# Substitutions in a minibinder against ribosomal protein uS4

The target is small ribosomal subunit protein uS4 from the Parcubacteria group.

Target sequence: MGRYLGPRTKYLRRFGLLPQKTQQRIFKKNKTAYGQRLEEKQKLKFIYDISEKQFSRYVNEAIKSHEDPALFLFRKLEMRLDNVIFSFGFARSRQEARQLVSHGHVFVNDNKIDIPSYQVIARDNISMGKNILDKILEREKISERKPENLPGWLGREDGLGIVRHYPAKSDIRRDVDFELIIEFYS

Starting binder: SEADEIAEAIAERFQEAPEPRALARSFTSSERFIVAMRLQEYLKGPGRDNANARRILDIFKALL

Modelled complex:
């Protein structure tokens, strides 16, 4: 009886109080091609916490570019200042990162940048205001929480972040199918 | 609604967990996304004052 316990059984263990039928409805997989593309788009928008207006603009730029559209779209999302602040671990969520940026706590090459959608470039140095940085470092010490999976295109030492280079194709997150999203808008 | 009851039950289950971040990590990426979406919609409506649900959503968002 060492039979593979399928994803449904794992869900039951995690949600012990939920009926099996309800758990199946929560995690029901969309089977139509259109529905799969729509779901993938909604997933990516949710991850980066951006509006359809701005997301569609990035996708259209990616489609019109002479580059790989998936890589282009990934770079546009990853290189947003709010996402970079989150990726360094200076914020616990992209929403918190956005608030830190918009409230003037973030500096790019010693210049205050308060635009969450600001696109960082290779070799940019990212820092936080001193008071906010002190709170961040103390929070990390207490919780022992530091980013364990800082992407290779970013570097962090103490309270200073650096954009080492542009994200490469190998950096594209594997839990999202960017090609399905490009297809949705095509 | 049933979706709101599900979101509330998930948040309560995570409140009982000794290590809710570890429990969230045990989910697949797609599962974490679905749970996070459910919690966010709940918090926009009947759950708007549910501080526990907000905390659990933040845990899931940190893993996305």
């Amino acid at each position: 009886m060492g039979r593979y316990l399928g994803p449904r059984t794992k869900y039951l263990r995690r949600f012990g109080l939920l009926p099996q039928k309800t758990q199946q409805r929560i995690f029901k997989k969309n089977k139509t091609a259109y529905g799969q593309r729509l779901e993938e788009k909604q997933k990516l928008k949710f991850i980066y916490d951006i509006s359809e207006k701005q997301f569609s603009r990035y996708v259209n730029e990616a489609i019109k570019s002479h580059e790989d559209p998936a890589l282009f779209l990934f770079r546009k999302l990853e290189m947003r200042l709010d996402n970079v602040i989150f990726s360094f671990g200076f914020a616990r969520s992209r929403q918190e990162a956005r608030q830190l940026v918009s409230h003037g706590h973030v500096f790019v090459n010693d210049n205050k940048i308060d635009i969450p959608s600001y696109q960082v470039i290779a070799r940019d140095n990212i820092s936080m205001g001193k008071n906010i940085l002190d709170k961040i470092l103390e929070r990390e010490k207490i919780s022992e929480r530091k980013p364990e999976n800082l992407p290779g295109w970013l570097g962090r030492e103490d309270g200073l972040g650096i954009v080492r280079h542009y994200p490469a194709k190998s950096d594209i997150r594997r839990d999202v199918d960017f090609e399905l999203i490009i297809e949705f808008y095509s | 609604s049933e979706a709101d009851e599900i979101a509330e039950a998930i948040a309560e289950r995570f409140q009982e967990a000794p290590e809710p971040r570890a429990l969230a990590r045990s989910f697949t990426s797609s599962e974490r996304f679905i749970v996070a979406m459910r919690l966010q919609e709940y918090l926009k409506g009947p759950g708007r004052d549910n501080a526990n649900a907000r905390r659990i959503l933040d845990i899931f968002k940190a893993l996305l």

All structures and binding outcomes here were computed, not measured.

## The central loop and the C-terminal end

The first mutant was Phe27Ala, in a binder loop where the phenylalanine lay against target Arg14 and Phe15. The predicted interaction with the target was preserved. Alanine still reached Phe15, though not Arg14, and a few contacts elsewhere disappeared, including binder Ile10 against target Phe15. The ring seemed dispensable, but the starting design remained the incumbent.

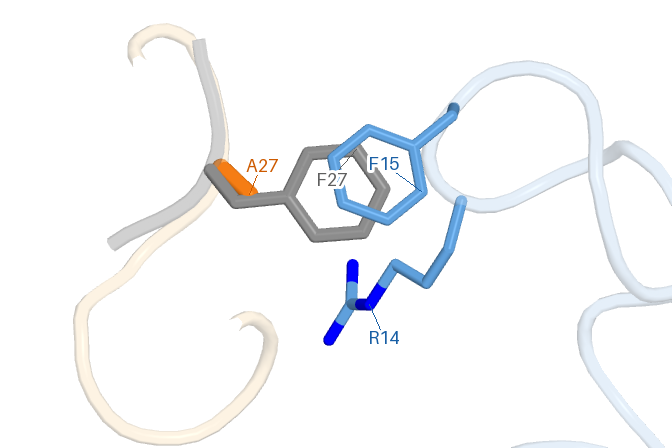
Phe27Ala beside target Arg14 and Phe15, with the old side chain gray, the new one orange and target residues blue. These views use one predicted model apiece and draw its polar contacts as dashes; the text follows the consensus of the predictions, so the two can differ.

Ala62Ser changed a helix 4 residue that only grazed target Phe86 and Arg92. The result was predicted to bind about as tightly as the incumbent. Serine grazed the same pair, while the binder shifted and lost some helix 3 packing. With no evident gain from the hydroxyl, alanine stayed.

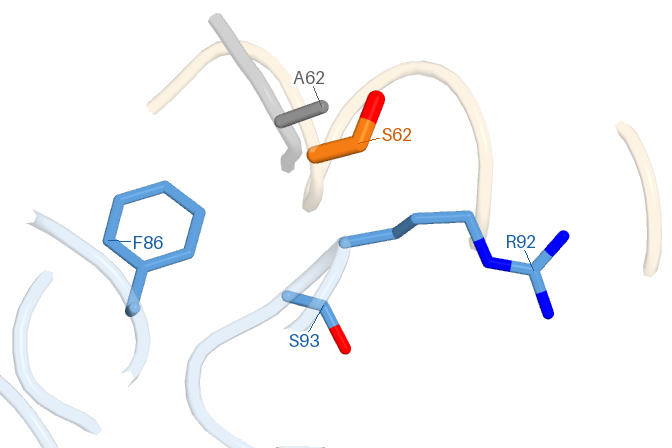
Ala62Ser with target Phe86, Arg92 and Ser93.

Leu64Ile altered the binder's last residue, which rested on target Phe46 and hydrogen-bonded to target Arg173 through the backbone. Computationally, this mutant bound less favorably than the incumbent. No reliable pose emerged, so I can only suggest that branching closer to the backbone fitted this spot poorly.

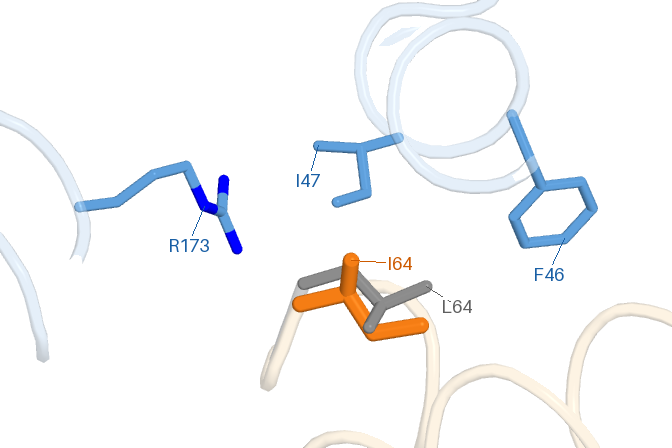
Leu64Ile with target Phe46, Ile47 and Arg173.

Phe27Trp enlarged the loop ring that lay against target Arg14 and Phe15. It did essentially nothing to predicted binding. Tryptophan only brushed Phe15, binder Ile10 again lost that residue, and binder Arg13 picked up target Leu17. Since both alanine and tryptophan were tolerated, size apparently mattered little here. Phenylalanine was retained.

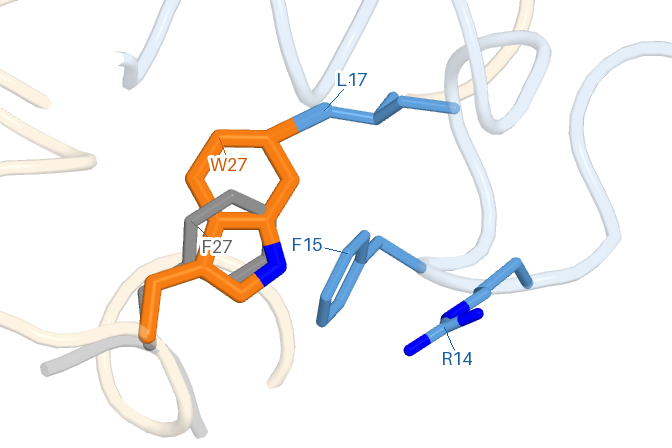
Phe27Trp with target Arg14, Phe15 and Leu17.

## Helices 1 to 3

Ile6Ala + Ala36Met changed two binder contacts, Ile6 against target Thr22 and Ile26, and Ala36 against target Phe46. When the pair was introduced, predicted binding was greatly weakened, and the binder could not be placed with confidence. Lost hydrophobic contact at position 6 or crowding at 36 could explain it, but neither was tested alone.

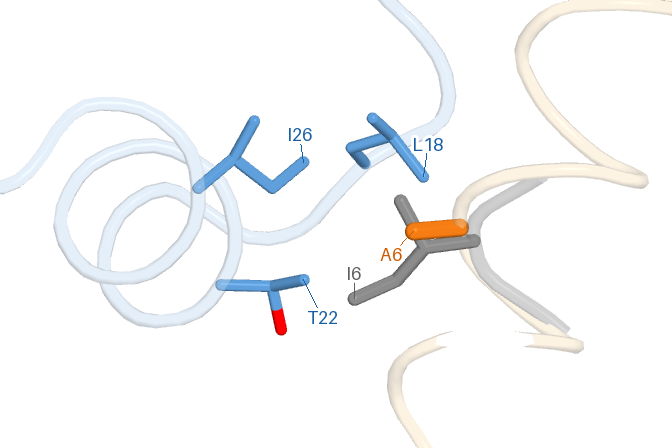
Ile6Ala laid onto the earlier design's pose, with target Leu18, Thr22 and Ile26.

In Ala9Met + Ser29Gln, the original alanine skimmed target Leu18, while the serine sat against target Asp175 and hydrogen-bonded to it. The computed verdict was detrimental, again without a dependable pose. Glutamine may have been too long for the serine's close polar contact, though methionine could equally have been responsible.

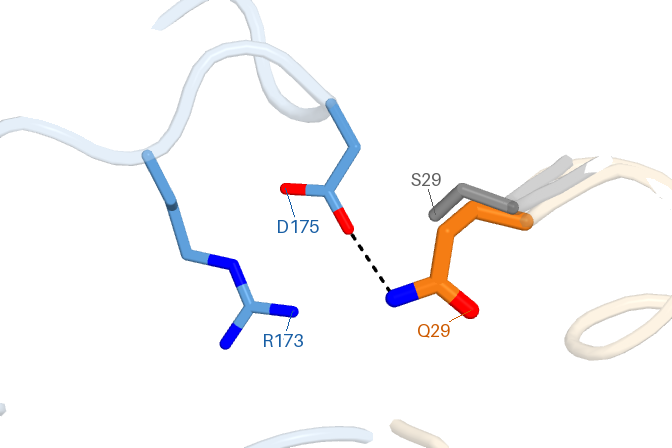
Ser29Gln with target Arg173 and Asp175.

Ile34Ala trimmed a helix 3 side chain that met target Ile26 and Phe27. In this mutant, the modelled interaction held steady. The binder shifted, alanine kept only the target Phe27 contact, and binder Ile10 came away from target Phe15. Repositioning may have compensated for the missing bulk. The incumbent stood.

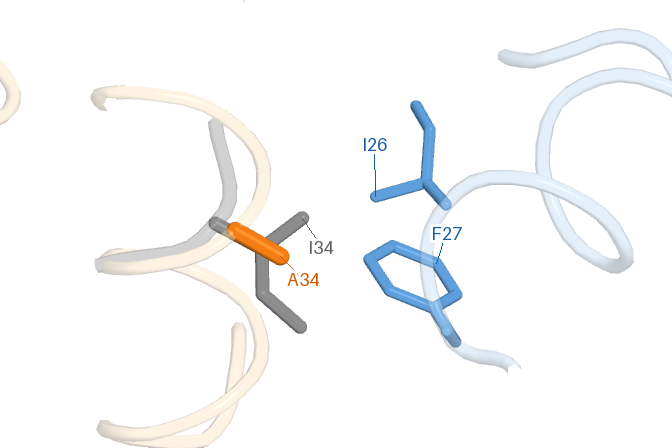
Ile34Ala with target Ile26 and Phe27.

Ala3Leu + Ser26Thr combined a helix 1 position lacking steady target contact with a helix 2 serine that made a backbone hydrogen bond to target Arg14. The resulting design was a tighter predicted binder and became the incumbent. Leu3 lightly touched target Arg25, Thr26 brushed target Lys10 and Arg14, and binder Leu64 gained packing against target Ile47. Slightly better seating is plausible, but these light contacts explain little, and neither substitution can be credited alone.

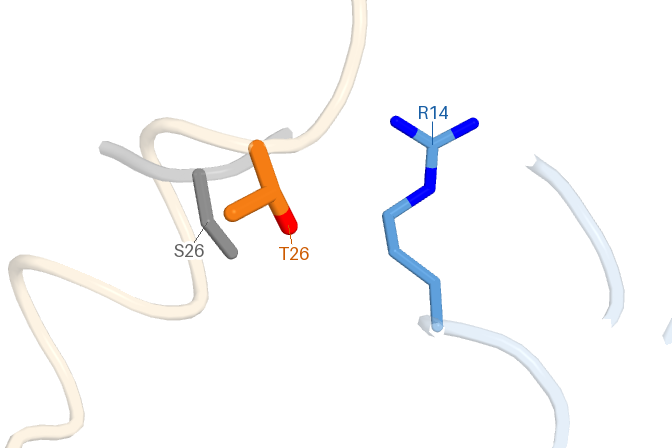
Ser26Thr with target Arg14.

## Helix 3 and its neighbors

Gln40Glu put a charge on a binder residue lying against target Phe46. By prediction, it bound unfavorably compared with the new incumbent. Glutamate kept that contact, and binder Glu2 added packing on target Arg25, so lost contacts were not the explanation. A carboxylate is costly to shield from water and probably suited the aromatic face less than a neutral amide.

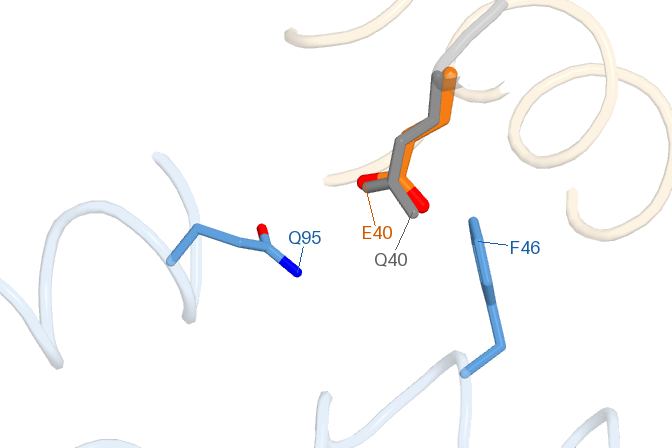
Gln40Glu with target Phe46 and Gln95.

Next came Ser29Thr + Lys61Pro. Binder Ser29 now hydrogen-bonded to both target Lys43 and Asp175, and binder Lys61 leaned on target Gln95. The pair sharply reduced predicted binding and left no trustworthy pose. Proline could have disrupted helix 4, and threonine's methyl could have crowded the polar site, but their effects could not be separated.

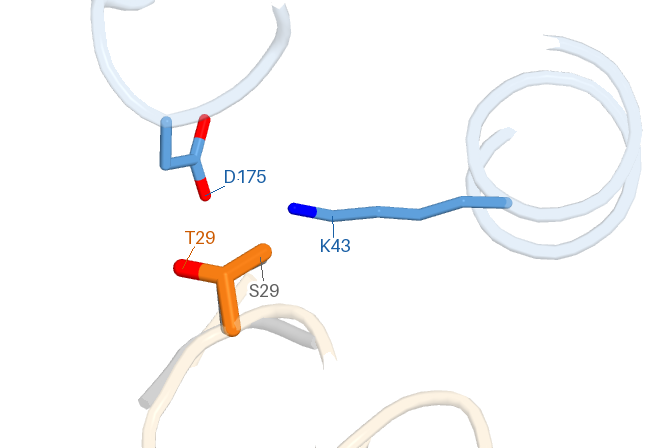
Ser29Thr laid onto the earlier design's pose, with target Lys43 and Asp175.

Met37Arg replaced a methionine that by then made only glancing contact with target Phe46. With it in the incumbent, predicted binding improved, and the substitution was carried forward. Arginine packed against the ring, and binder Arg13 gained contact with target Arg14. A long side chain with a flat, cationic tip suits an aromatic surface, which may account for the gain.

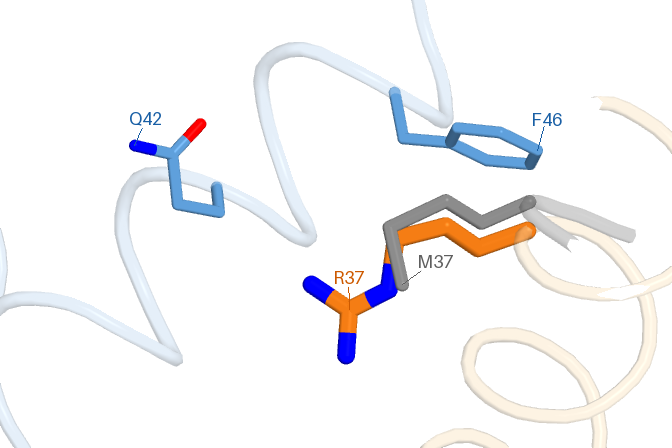
Met37Arg with target Gln42 and Phe46.

## Helix 1 and the start of helix 3

Arg13Tyr removed a binder arginine that hydrogen-bonded to the backbone of target Arg13 and Arg14 and lay against target Arg14 and Phe15. It was judged strongly detrimental to computed binding. Tyrosine found no steady contact, and the binder shifted, pulling its Ile6 off target Thr22 and Ile26 and its Phe27 off target Arg14. Arginine's reach and multiple hydrogen-bond donors probably helped hold helix 1 in place.

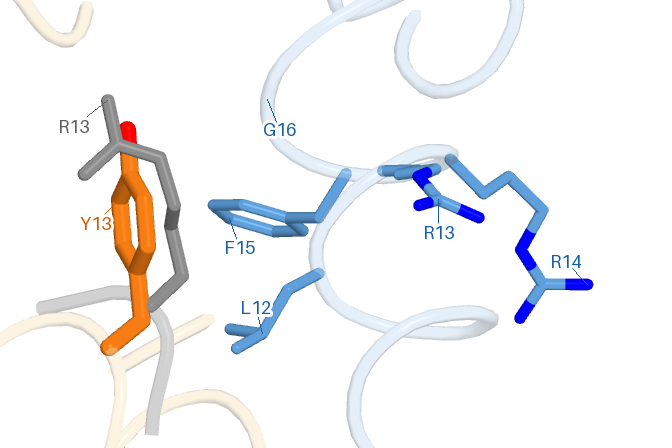
Arg13Tyr with target Leu12, Arg13, Arg14, Phe15 and Gly16.

Ser29Arg was a single substitution of the serine bridging target Lys43 and Asp175. The predicted interaction was weakened severely. Arginine pressed against target Arg173 and Asp175 without those hydrogen bonds, bringing its charge near target Arg94 and Arg173. The pose moved, and binder Arg13 lost its bonds to the target backbone. Repulsion probably contributed, while excess bulk would fit all three replacements tried here, although the other two had partners.

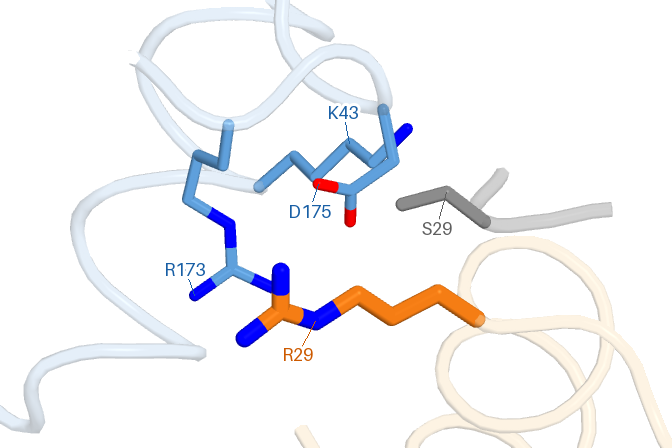
Ser29Arg with target Lys43, Arg173 and Asp175.

Ile10Lys changed a helix 1 residue that sat against target Phe15. This made a far looser predicted binder than the incumbent, with no convincing pose. Earlier mutants had lost that contact harmlessly, so the likelier problem was placing a charge in hydrophobic surroundings.

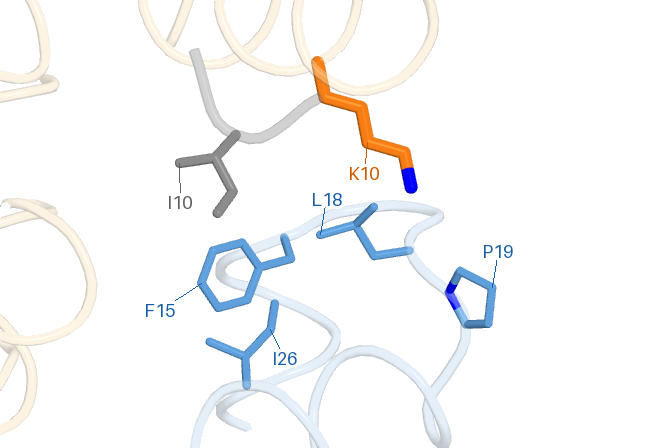
Ile10Lys laid onto the earlier design's pose, with target Phe15, Leu18, Pro19 and Ile26.

## Helices 3 and 4

Ser30Asn exchanged a binder residue that hydrogen-bonded to target Lys43. Computationally, it bound more favorably than the incumbent and took its place. Asparagine kept the bond, while binder Arg13 lost its bond to the backbone of target Arg13. The amide may have met the lysine with better geometry, but the contacts alone did not explain the gain.

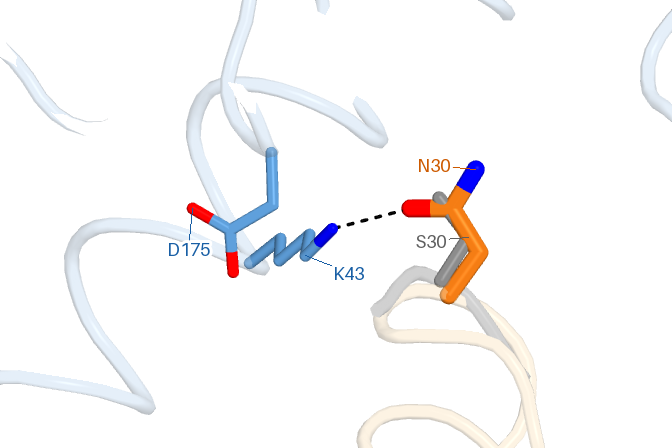
Ser30Asn with target Lys43 and Asp175.

Phe33Trp + Ala36Ser altered two helix 3 residues touching target Phe46, with Phe33 also lying along target Gln42 and Lys43. Together they cut predicted binding drastically. Both new residues kept those contacts, and only binder Lys61's packing on target Gln95 was lost. That hardly explains so large a drop. A bulkier ring, a hydroxyl against Phe46, or both may have fitted poorly.

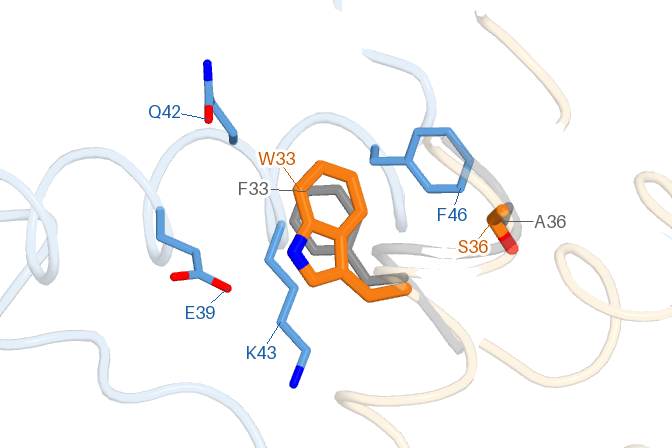
Phe33Trp + Ala36Ser with target Glu39, Gln42, Lys43 and Phe46.

Ala62Ser was tried again on the current incumbent, whose alanine still just grazed target Phe86 and Arg92. This time, predicted binding was greatly weakened, and no reliable pose was found. Serine favors helices less than alanine does, but that was equally true when it was tolerated. The effect seemed to depend on the background, for reasons the contacts did not reveal.

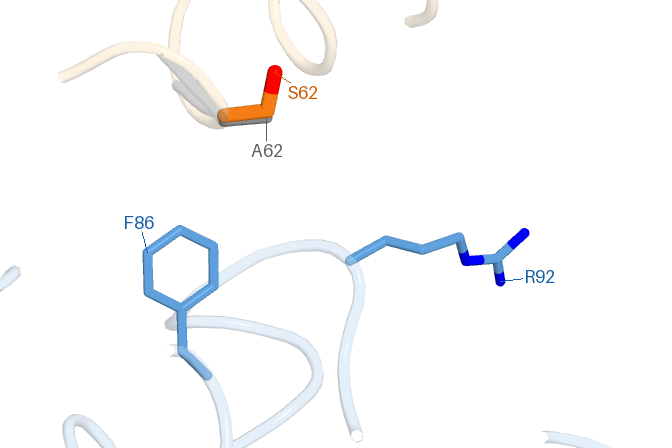
Ala62Ser laid onto the earlier design's pose, with target Phe86 and Arg92.

## What the target wants from a binder

The best design carried Ala3Leu + Ser26Thr + Ser30Asn + Met37Arg and was predicted to bind far better than the start, with a confidently modelled interface.

Final binder: SELDEIAEAIAERFQEAPEPRALARTFTSNERFIVARRLQEYLKGPGRDNANARRILDIFKALL

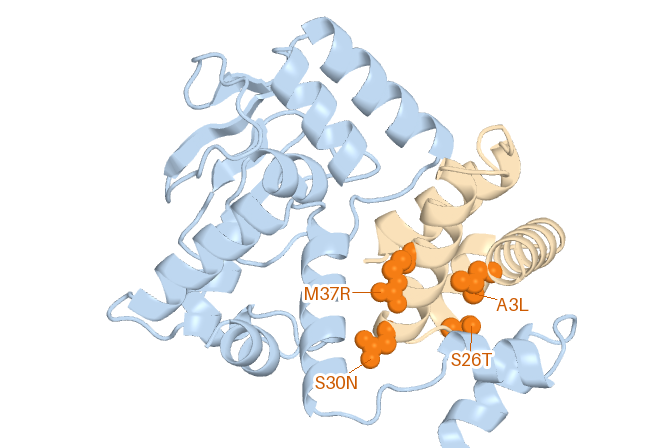
The final complex, with the target pale blue, the binder pale orange and side chains that differ from the start as orange spheres.

The predictions favored covering target Phe46, here with binder Phe33, Ala36, Arg37, Gln40, Lys61 and Leu64. They preferred neutral glutamine at 40, leucine at 64 and arginine at 37, which in the final model also formed a salt bridge with target Glu39 and a hydrogen bond to target Gln42.

At target Lys43 and Asp175, they favored compact polar side chains, namely binder Ser29 and Asn30. On helix 1, they favored Arg13 reaching the target backbone and a nonpolar residue at 10, with Ile6 covering target Thr22 and Ile26. Binder Glu2 and Glu31 paired with target Arg25 and Arg14, respectively, and binder Arg21 and Arg25 with target Glu148, though none was varied. Binder positions 27 and 34 tolerated change in the starting design.

The clearest things to avoid, by prediction, were lysine at binder position 10, tyrosine at 13, arginine at 29, glutamate at 40 and isoleucine at 64. Serine at 62 showed that a substitution tolerated in one design needs rechecking in the next.